Designing a Minibinder Against a DUF3253 Protein

The target is a DUF3253 domain-containing protein from Cytophagales, or possibly one domain of it.

Target sequence: MIFAEDIRRTILKLADECGSDGTFGPPEVARAIDAKNWQQLLEQVNLVAHVLINEGKIIPKKSEKTVHEQFAKAPMGIKKAQ

Starting binder, 92 residues: SEEELEREVRALERELRAVLAEYPPDDDDLIRELIRVFARAMRIEERMARVRFRDPARRRRLYRKVYRIAQIILAKIREAERERRRREREAQ

Here is the predicted structure of the unmutated complex.
């Protein structure tokens, strides 16, 4: 029963591993959690990522002006905040 | 405390219902509000891992409620995305 905590931890772990110059996306996060069935997690990963962006913990590769644009665009890149 | 967590879960349920009542599927602010409610659910999940429950069945019951709320939020975001795409196609 995967909800959010494992996803949150995985995003933050990958952000630390990539450093300030690296980026990763929702597929990398999802595959790290479940390599076999990762596609099923993409919506949840995207949602958790948006929460973390709103909290200032991670930064989207491209700055989005609205939440609508964030969900409508191709998978976003994620990078470590400060 | 486990009593405090139960109150927070009930408050989360009420907040989700209020957001869904106030923001129709085509409202540009709906997804933002759903993300805010989801963030609250995430914080409750995190606290459940740290709080010692006297009755494990109570922890499982509360966790299932929070999990259901998260699944409803995901479903409503999917609905809002479909509505947005429909409007864009019709506007072309």

The target site spans the N-terminal M1 through R8, a helical stretch bearing E43, Q44, L47, V48 and V51, and a loop bearing H68 and F71. The binder meets it with helices 2 and 3. All structures and effects here come from computation rather than experiment. Every swap is in the binder, and each candidate is built from and compared with the current lead, initially the starting design.

1. Problem: Do F38→E, I73→V and E81→L leave predicted binding intact? Solution: No, they impair it severely, and no reliable complex emerges. Binder F38 lies against target F3, A4, L47 and V48, so a charge in this oily patch is a plausible culprit.

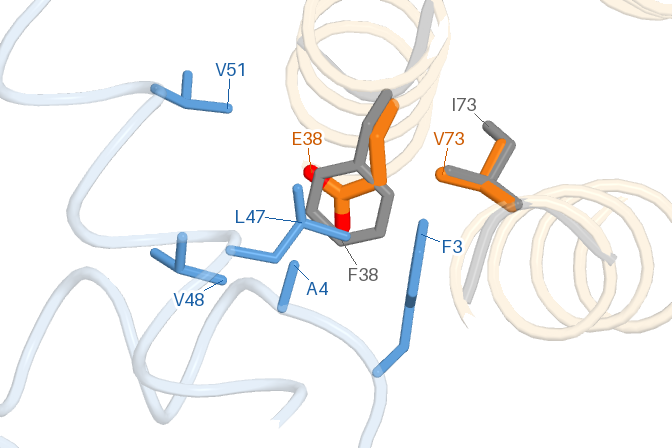
F38→E and I73→V overlaid on the lead's pose near target F3, L47 and V48, with old side chains gray, new ones orange and target residues blue. These views use one predicted model apiece and draw its polar contacts as dashes; a bond that most other predictions lack is treated as absent in the text.

2. Problem: Judge the A39→V, M42→F, L74→N candidate: does predicted binding drop? Solution: Yes, steeply, leaving the pose uncertain. Binder A39 and M42 both touch target V51, where bulkier replacements may not fit. Asparagine also puts a polar group where leucine met target L47.

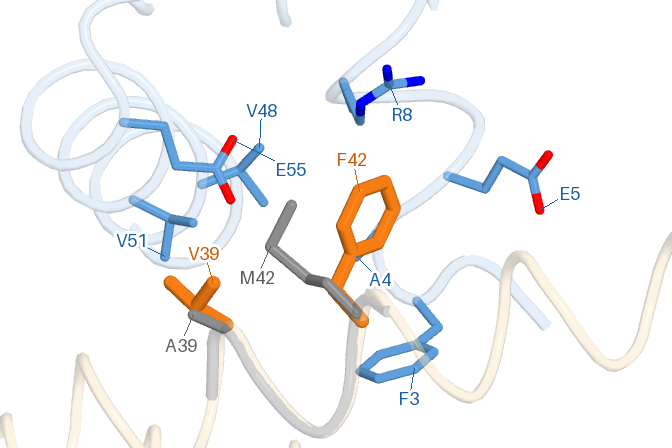
M42→F and A39→V overlaid on the lead's pose near target A4, R8 and V51.

3. Problem: Is predicted binding lower or higher after F38→Y, E81→M and R84→Q? Solution: Neither; it is essentially the same, and the lead stays. Tyrosine loses target F3 but hydrogen-bonds to target Q44. Methionine adds contact with target H68, while glutamine gives up arginine's hydrogen bond there. These trades may cancel.

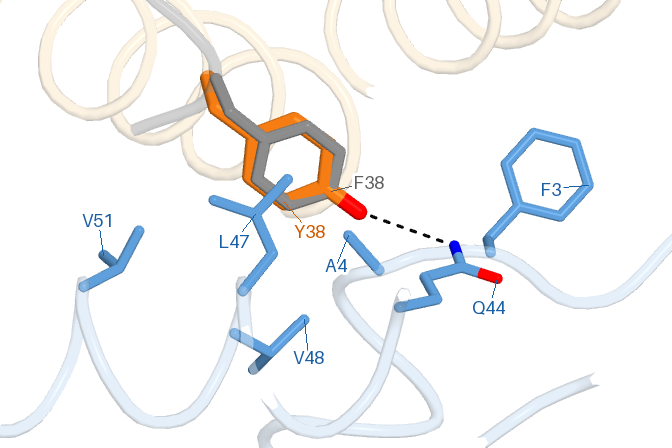
F38→Y beside target F3, Q44, L47 and V48.

4. Problem: The claim is that R32→Y, I35→M and M42→L give a better predicted binder. Agree or disagree? Solution: Disagree; it fares far worse, with no dependable pose. Binder I35 nestles among target L47, H50, V51 and F71, a fit that may depend on its shape, though any of the three swaps could be responsible.

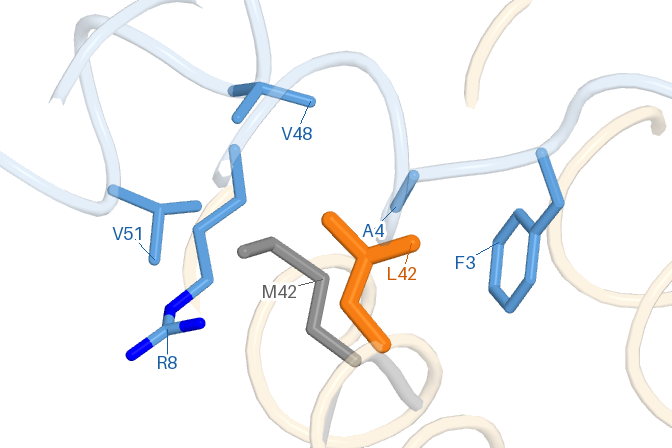
M42→L overlaid on the lead's pose near target A4, R8, V48 and V51.

5. Problem: Are F38→L, A39→I and Y67→H neutral for predicted binding? Solution: No, they are very detrimental, and the binder cannot be placed confidently. Isoleucine may crowd target V51, and histidine offers less nonpolar surface than the tyrosine that covers target M1 and F3.

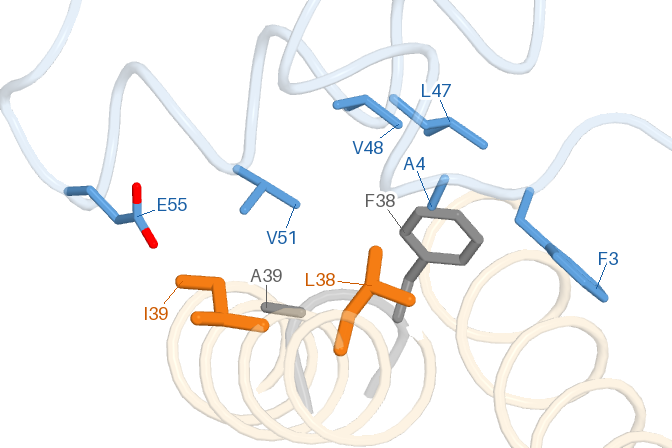
F38→L and A39→I near target F3, L47 and V51.

6. Problem: Do I35→V, F38→K and E45→F leave predicted binding intact? Solution: No, it collapses, with no trustworthy pose. Position 38 again carries a charge, and phenylalanine cannot reproduce the side-chain hydrogen bonding available to binder E45, which engages the backbone of target A4 and E5.

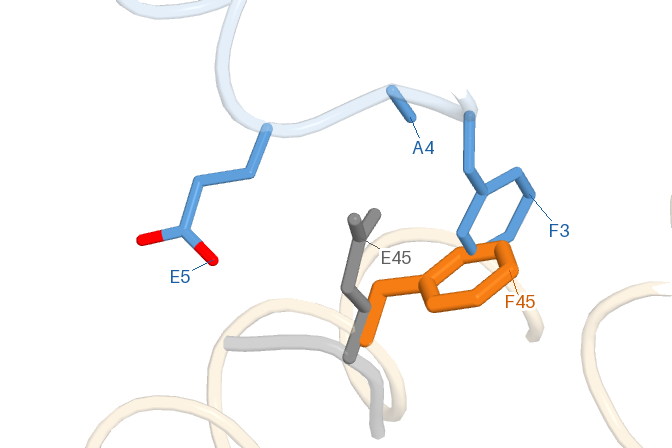
E45→F overlaid on the lead's pose near target F3, A4 and E5.

7. Problem: Judge the R43→Y, E46→D, R84→K candidate: does predicted binding drop? Solution: Yes, it drops. Tyrosine gains a hydrogen bond to target E55 and aspartate a salt bridge to target R9, while lysine keeps the hydrogen bond to target H68. However, the aspartate sits near target E5 and binder R50 near target R9, while binder F38 and A70 lose target F3. Repulsion and lost packing may outweigh the gains.

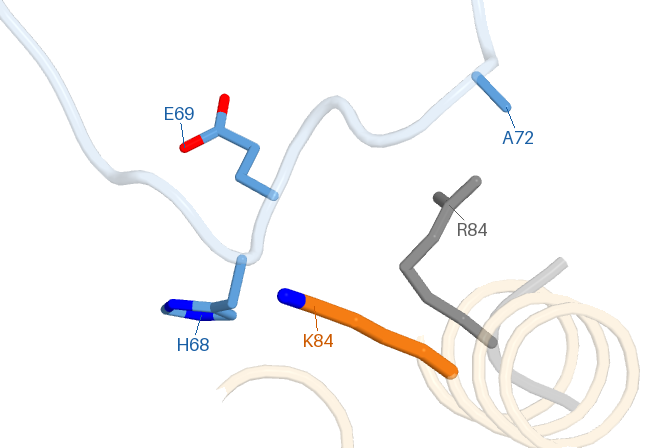
R84→K beside target H68, E69 and A72.

8. Problem: Is predicted binding lower or higher after I31→L and A70→L? Solution: Lower. Position 31 keeps target F71 but loses V67, and position 70 leaves target F3 and only grazes A4. Binder I35 and F38 also shed contacts, suggesting a looser fit.

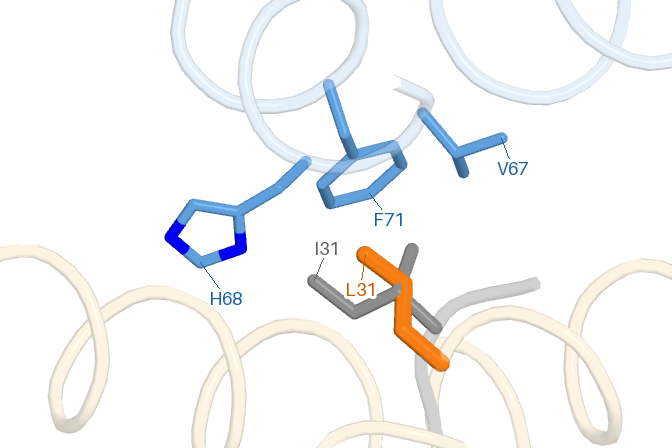
I31→L beside target V67, H68 and F71.

9. Problem: The claim is that F38→M and R85→I give a better predicted binder. Agree or disagree? Solution: Agree, and this becomes the current lead. Methionine keeps target L47 and trades F3, A4 and V48 for V51, while binder E45 and Y67 reach target I2. Its flexibility may let the helices settle better. Position 85 has no steady contact before or after, but could contribute indirectly.

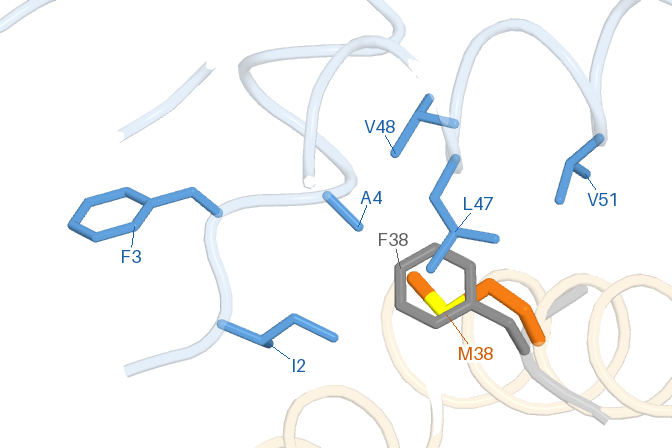
F38→M beside target F3, L47, V48 and V51.

10. Problem: Are M42→I, M48→L and R58→L neutral for predicted binding? Solution: No, they are strongly detrimental. Isoleucine keeps target A4, V48 and V51 but loses R8, and binder E45 comes close to the like-charged target E5. Neither leucine touches the target steadily, and these modest changes do not explain so large a fall.

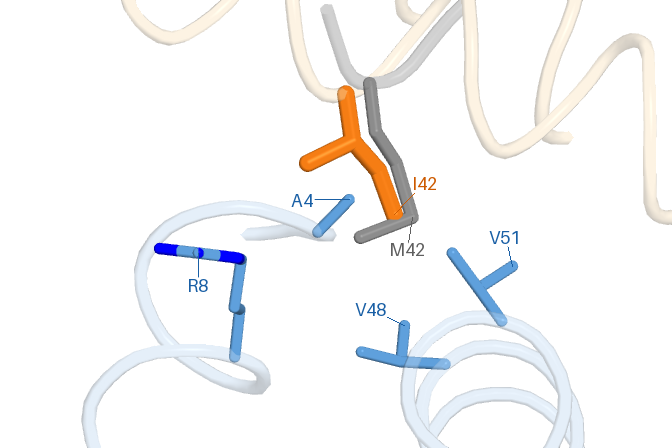
M42→I beside target A4, R8, V48 and V51.

11. Problem: Do M38→F and M42→A leave predicted binding intact? Solution: No, it suffers badly, and the pose becomes unreliable. Since phenylalanine docks well enough in the starting design, suspicion falls on alanine, probably too short to fill the space among target A4, V48 and V51.

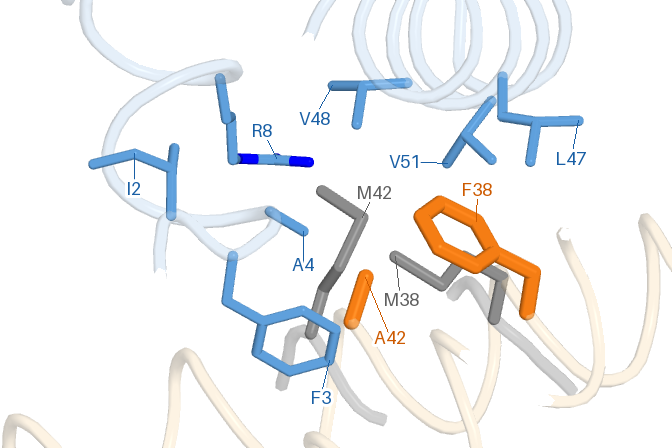
M38→F and M42→A near target A4, L47, V48 and V51.

12. Problem: Judge the A39→M, E81→K candidate: does predicted binding drop? Solution: Yes, sharply, without a convincing complex. Another enlargement at 39 fits the idea of little room beside target V51, although the charge reversal next to target F71 may also matter.

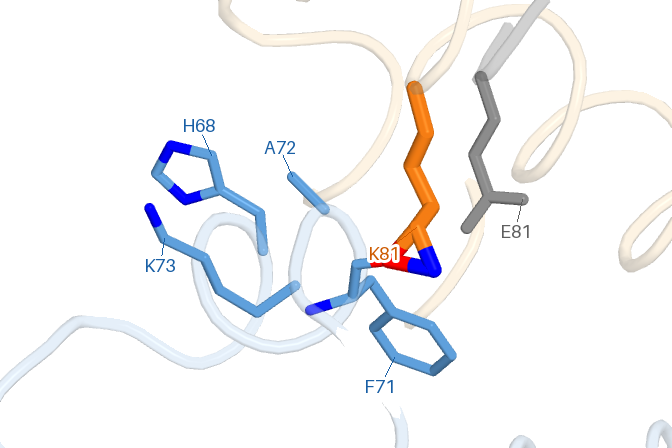
E81→K near target H68, F71 and K73.

13. Problem: Is predicted binding lower or higher after L74→V, R82→E and R84→L? Solution: Higher, making this the current lead. Valine keeps target E43 and Q44 but releases L47, leucine shifts position 84 from target H68 to V67, and position 82 stays clear of the interface. Binder E45, Y63 and Y67 all gain target F3, which may account for the improvement.

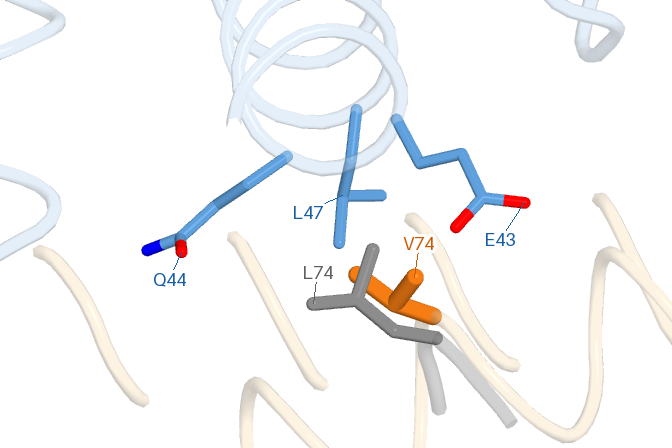
L74→V beside target E43, Q44 and L47.

14. Problem: The claim is that E45→S and Y67→L give a better predicted binder. Agree or disagree? Solution: Disagree; it is much worse, with no settled pose. Both swaps probably weaken the hold on the target's N-terminus: serine may not reach the A4 and E5 backbone, and leucine lacks the ring that spans M1, I2 and F3.

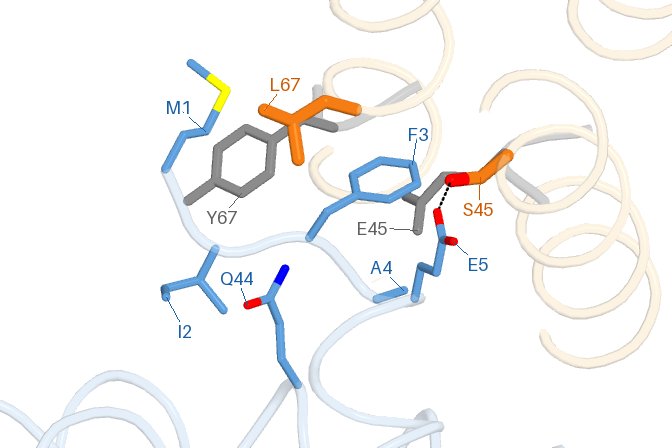
E45→S and Y67→L near target M1 through E5.

15. Problem: Are R78→F and I85→F neutral for predicted binding? Solution: No, they do great harm, and docking is uncertain. The first removes a salt bridge to target E43, a likely cost. The second adds bulk where isoleucine now touches target H68.

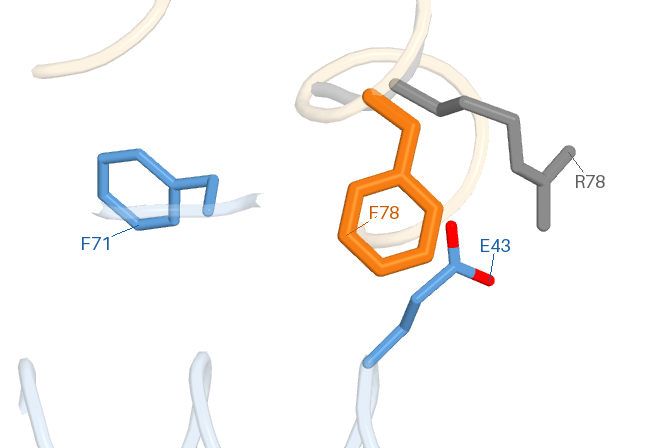
R78→F overlaid on the lead's pose near target E43 and F71.

16. Problem: Do E45→Y and I77→F leave predicted binding intact? Solution: No, they impair it greatly. Tyrosine touches target F3 and E5 but loses the backbone hydrogen bonds, again suggesting that these matter. Phenylalanine at 77 exchanges target F71 for L47, and binder E88 approaches the like-charged target E69.

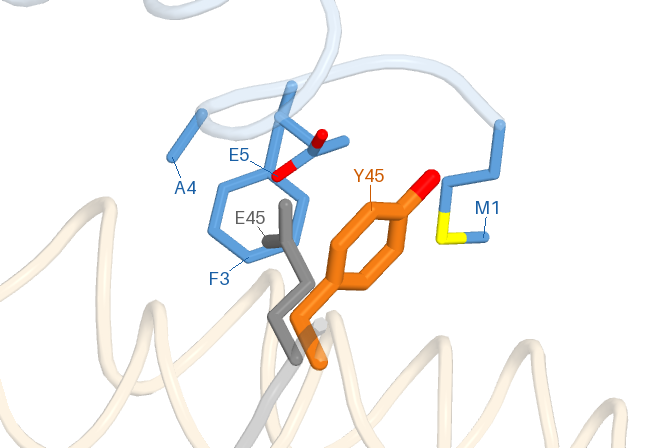
E45→Y beside target F3, A4 and E5.

17. Problem: Judge the M42→I, Y63→M, I77→V candidate: does predicted binding drop? Solution: No, it climbs, and this becomes the current lead. Isoleucine trades target R8 for E5 while keeping A4, V48 and V51. Methionine retains target F3, and valine reaches target L47 as well as F71, perhaps fitting more snugly. M42→I also appears in candidate 10, so its effect may depend on context, or its companions may decide both outcomes.

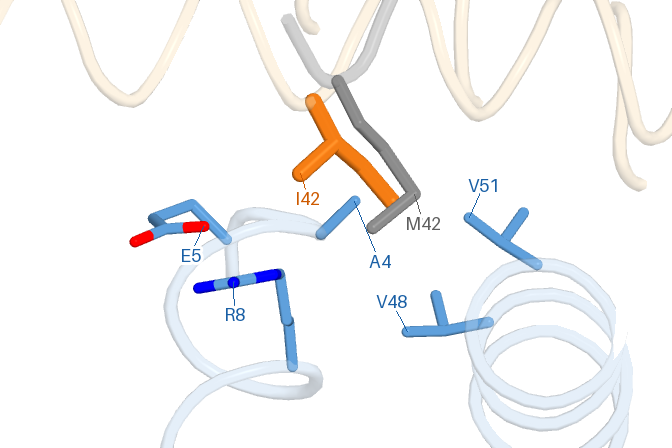
M42→I beside target A4, E5, V48 and V51.

18. Problem: Is predicted binding lower or higher after I35→V, A39→I and M63→L? Solution: Far lower, with no credible pose. Valine may underfill the space by target H50, V51 and F71 while isoleucine crowds V51. Leucine could also alter the contact with target F3.

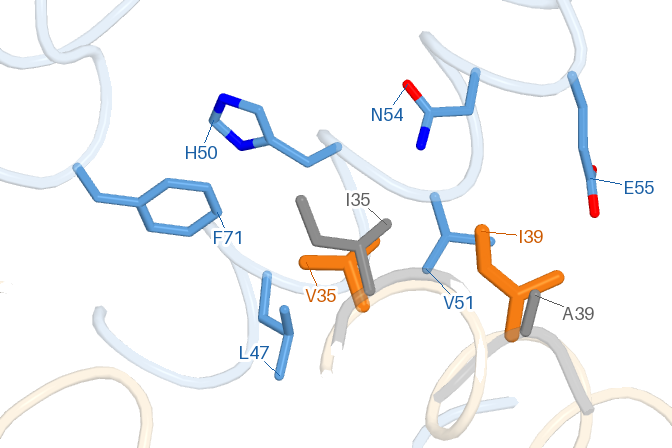
I35→V and A39→I overlaid on the lead's pose near target H50, V51 and F71.

Candidate 17 is the best overall, with a confidently modelled interface and a far better prediction than the start. It carries F38→M, M42→I, Y63→M, L74→V, I77→V, R82→E, R84→L and R85→I.

Final sequence: SEEELEREVRALERELRAVLAEYPPDDDDLIRELIRVMARAIRIEERMARVRFRDPARRRRLMRKVYRIAQIIVAKVREAEEELIRREREAQ

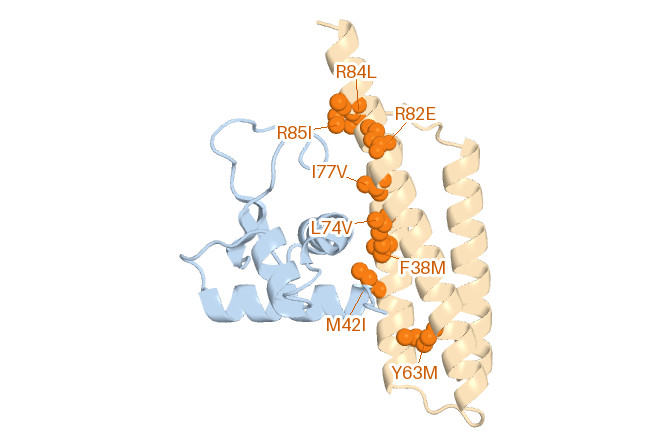
The final complex, with the target pale blue, the binder pale orange and side chains that differ from the start as orange spheres.

What does this target want? Because the swaps come in groups, the lessons for single positions are inferences. The predictions favor a nonpolar core of binder I35, M38, A39 and I42 against target L47, V48 and V51, with I31 and V77 meeting target F71, and V74 beside target E43 and Q44. At the target's N-terminus, they favor binder E45 for backbone hydrogen bonds, with Y67 and M63 covering F3. Binder R78 supplies the salt bridge to target E43. The predictions disfavor charge at 38, anything larger than alanine at 39, alanine or phenylalanine at 42, and replacing I35, E45, Y67 or R78.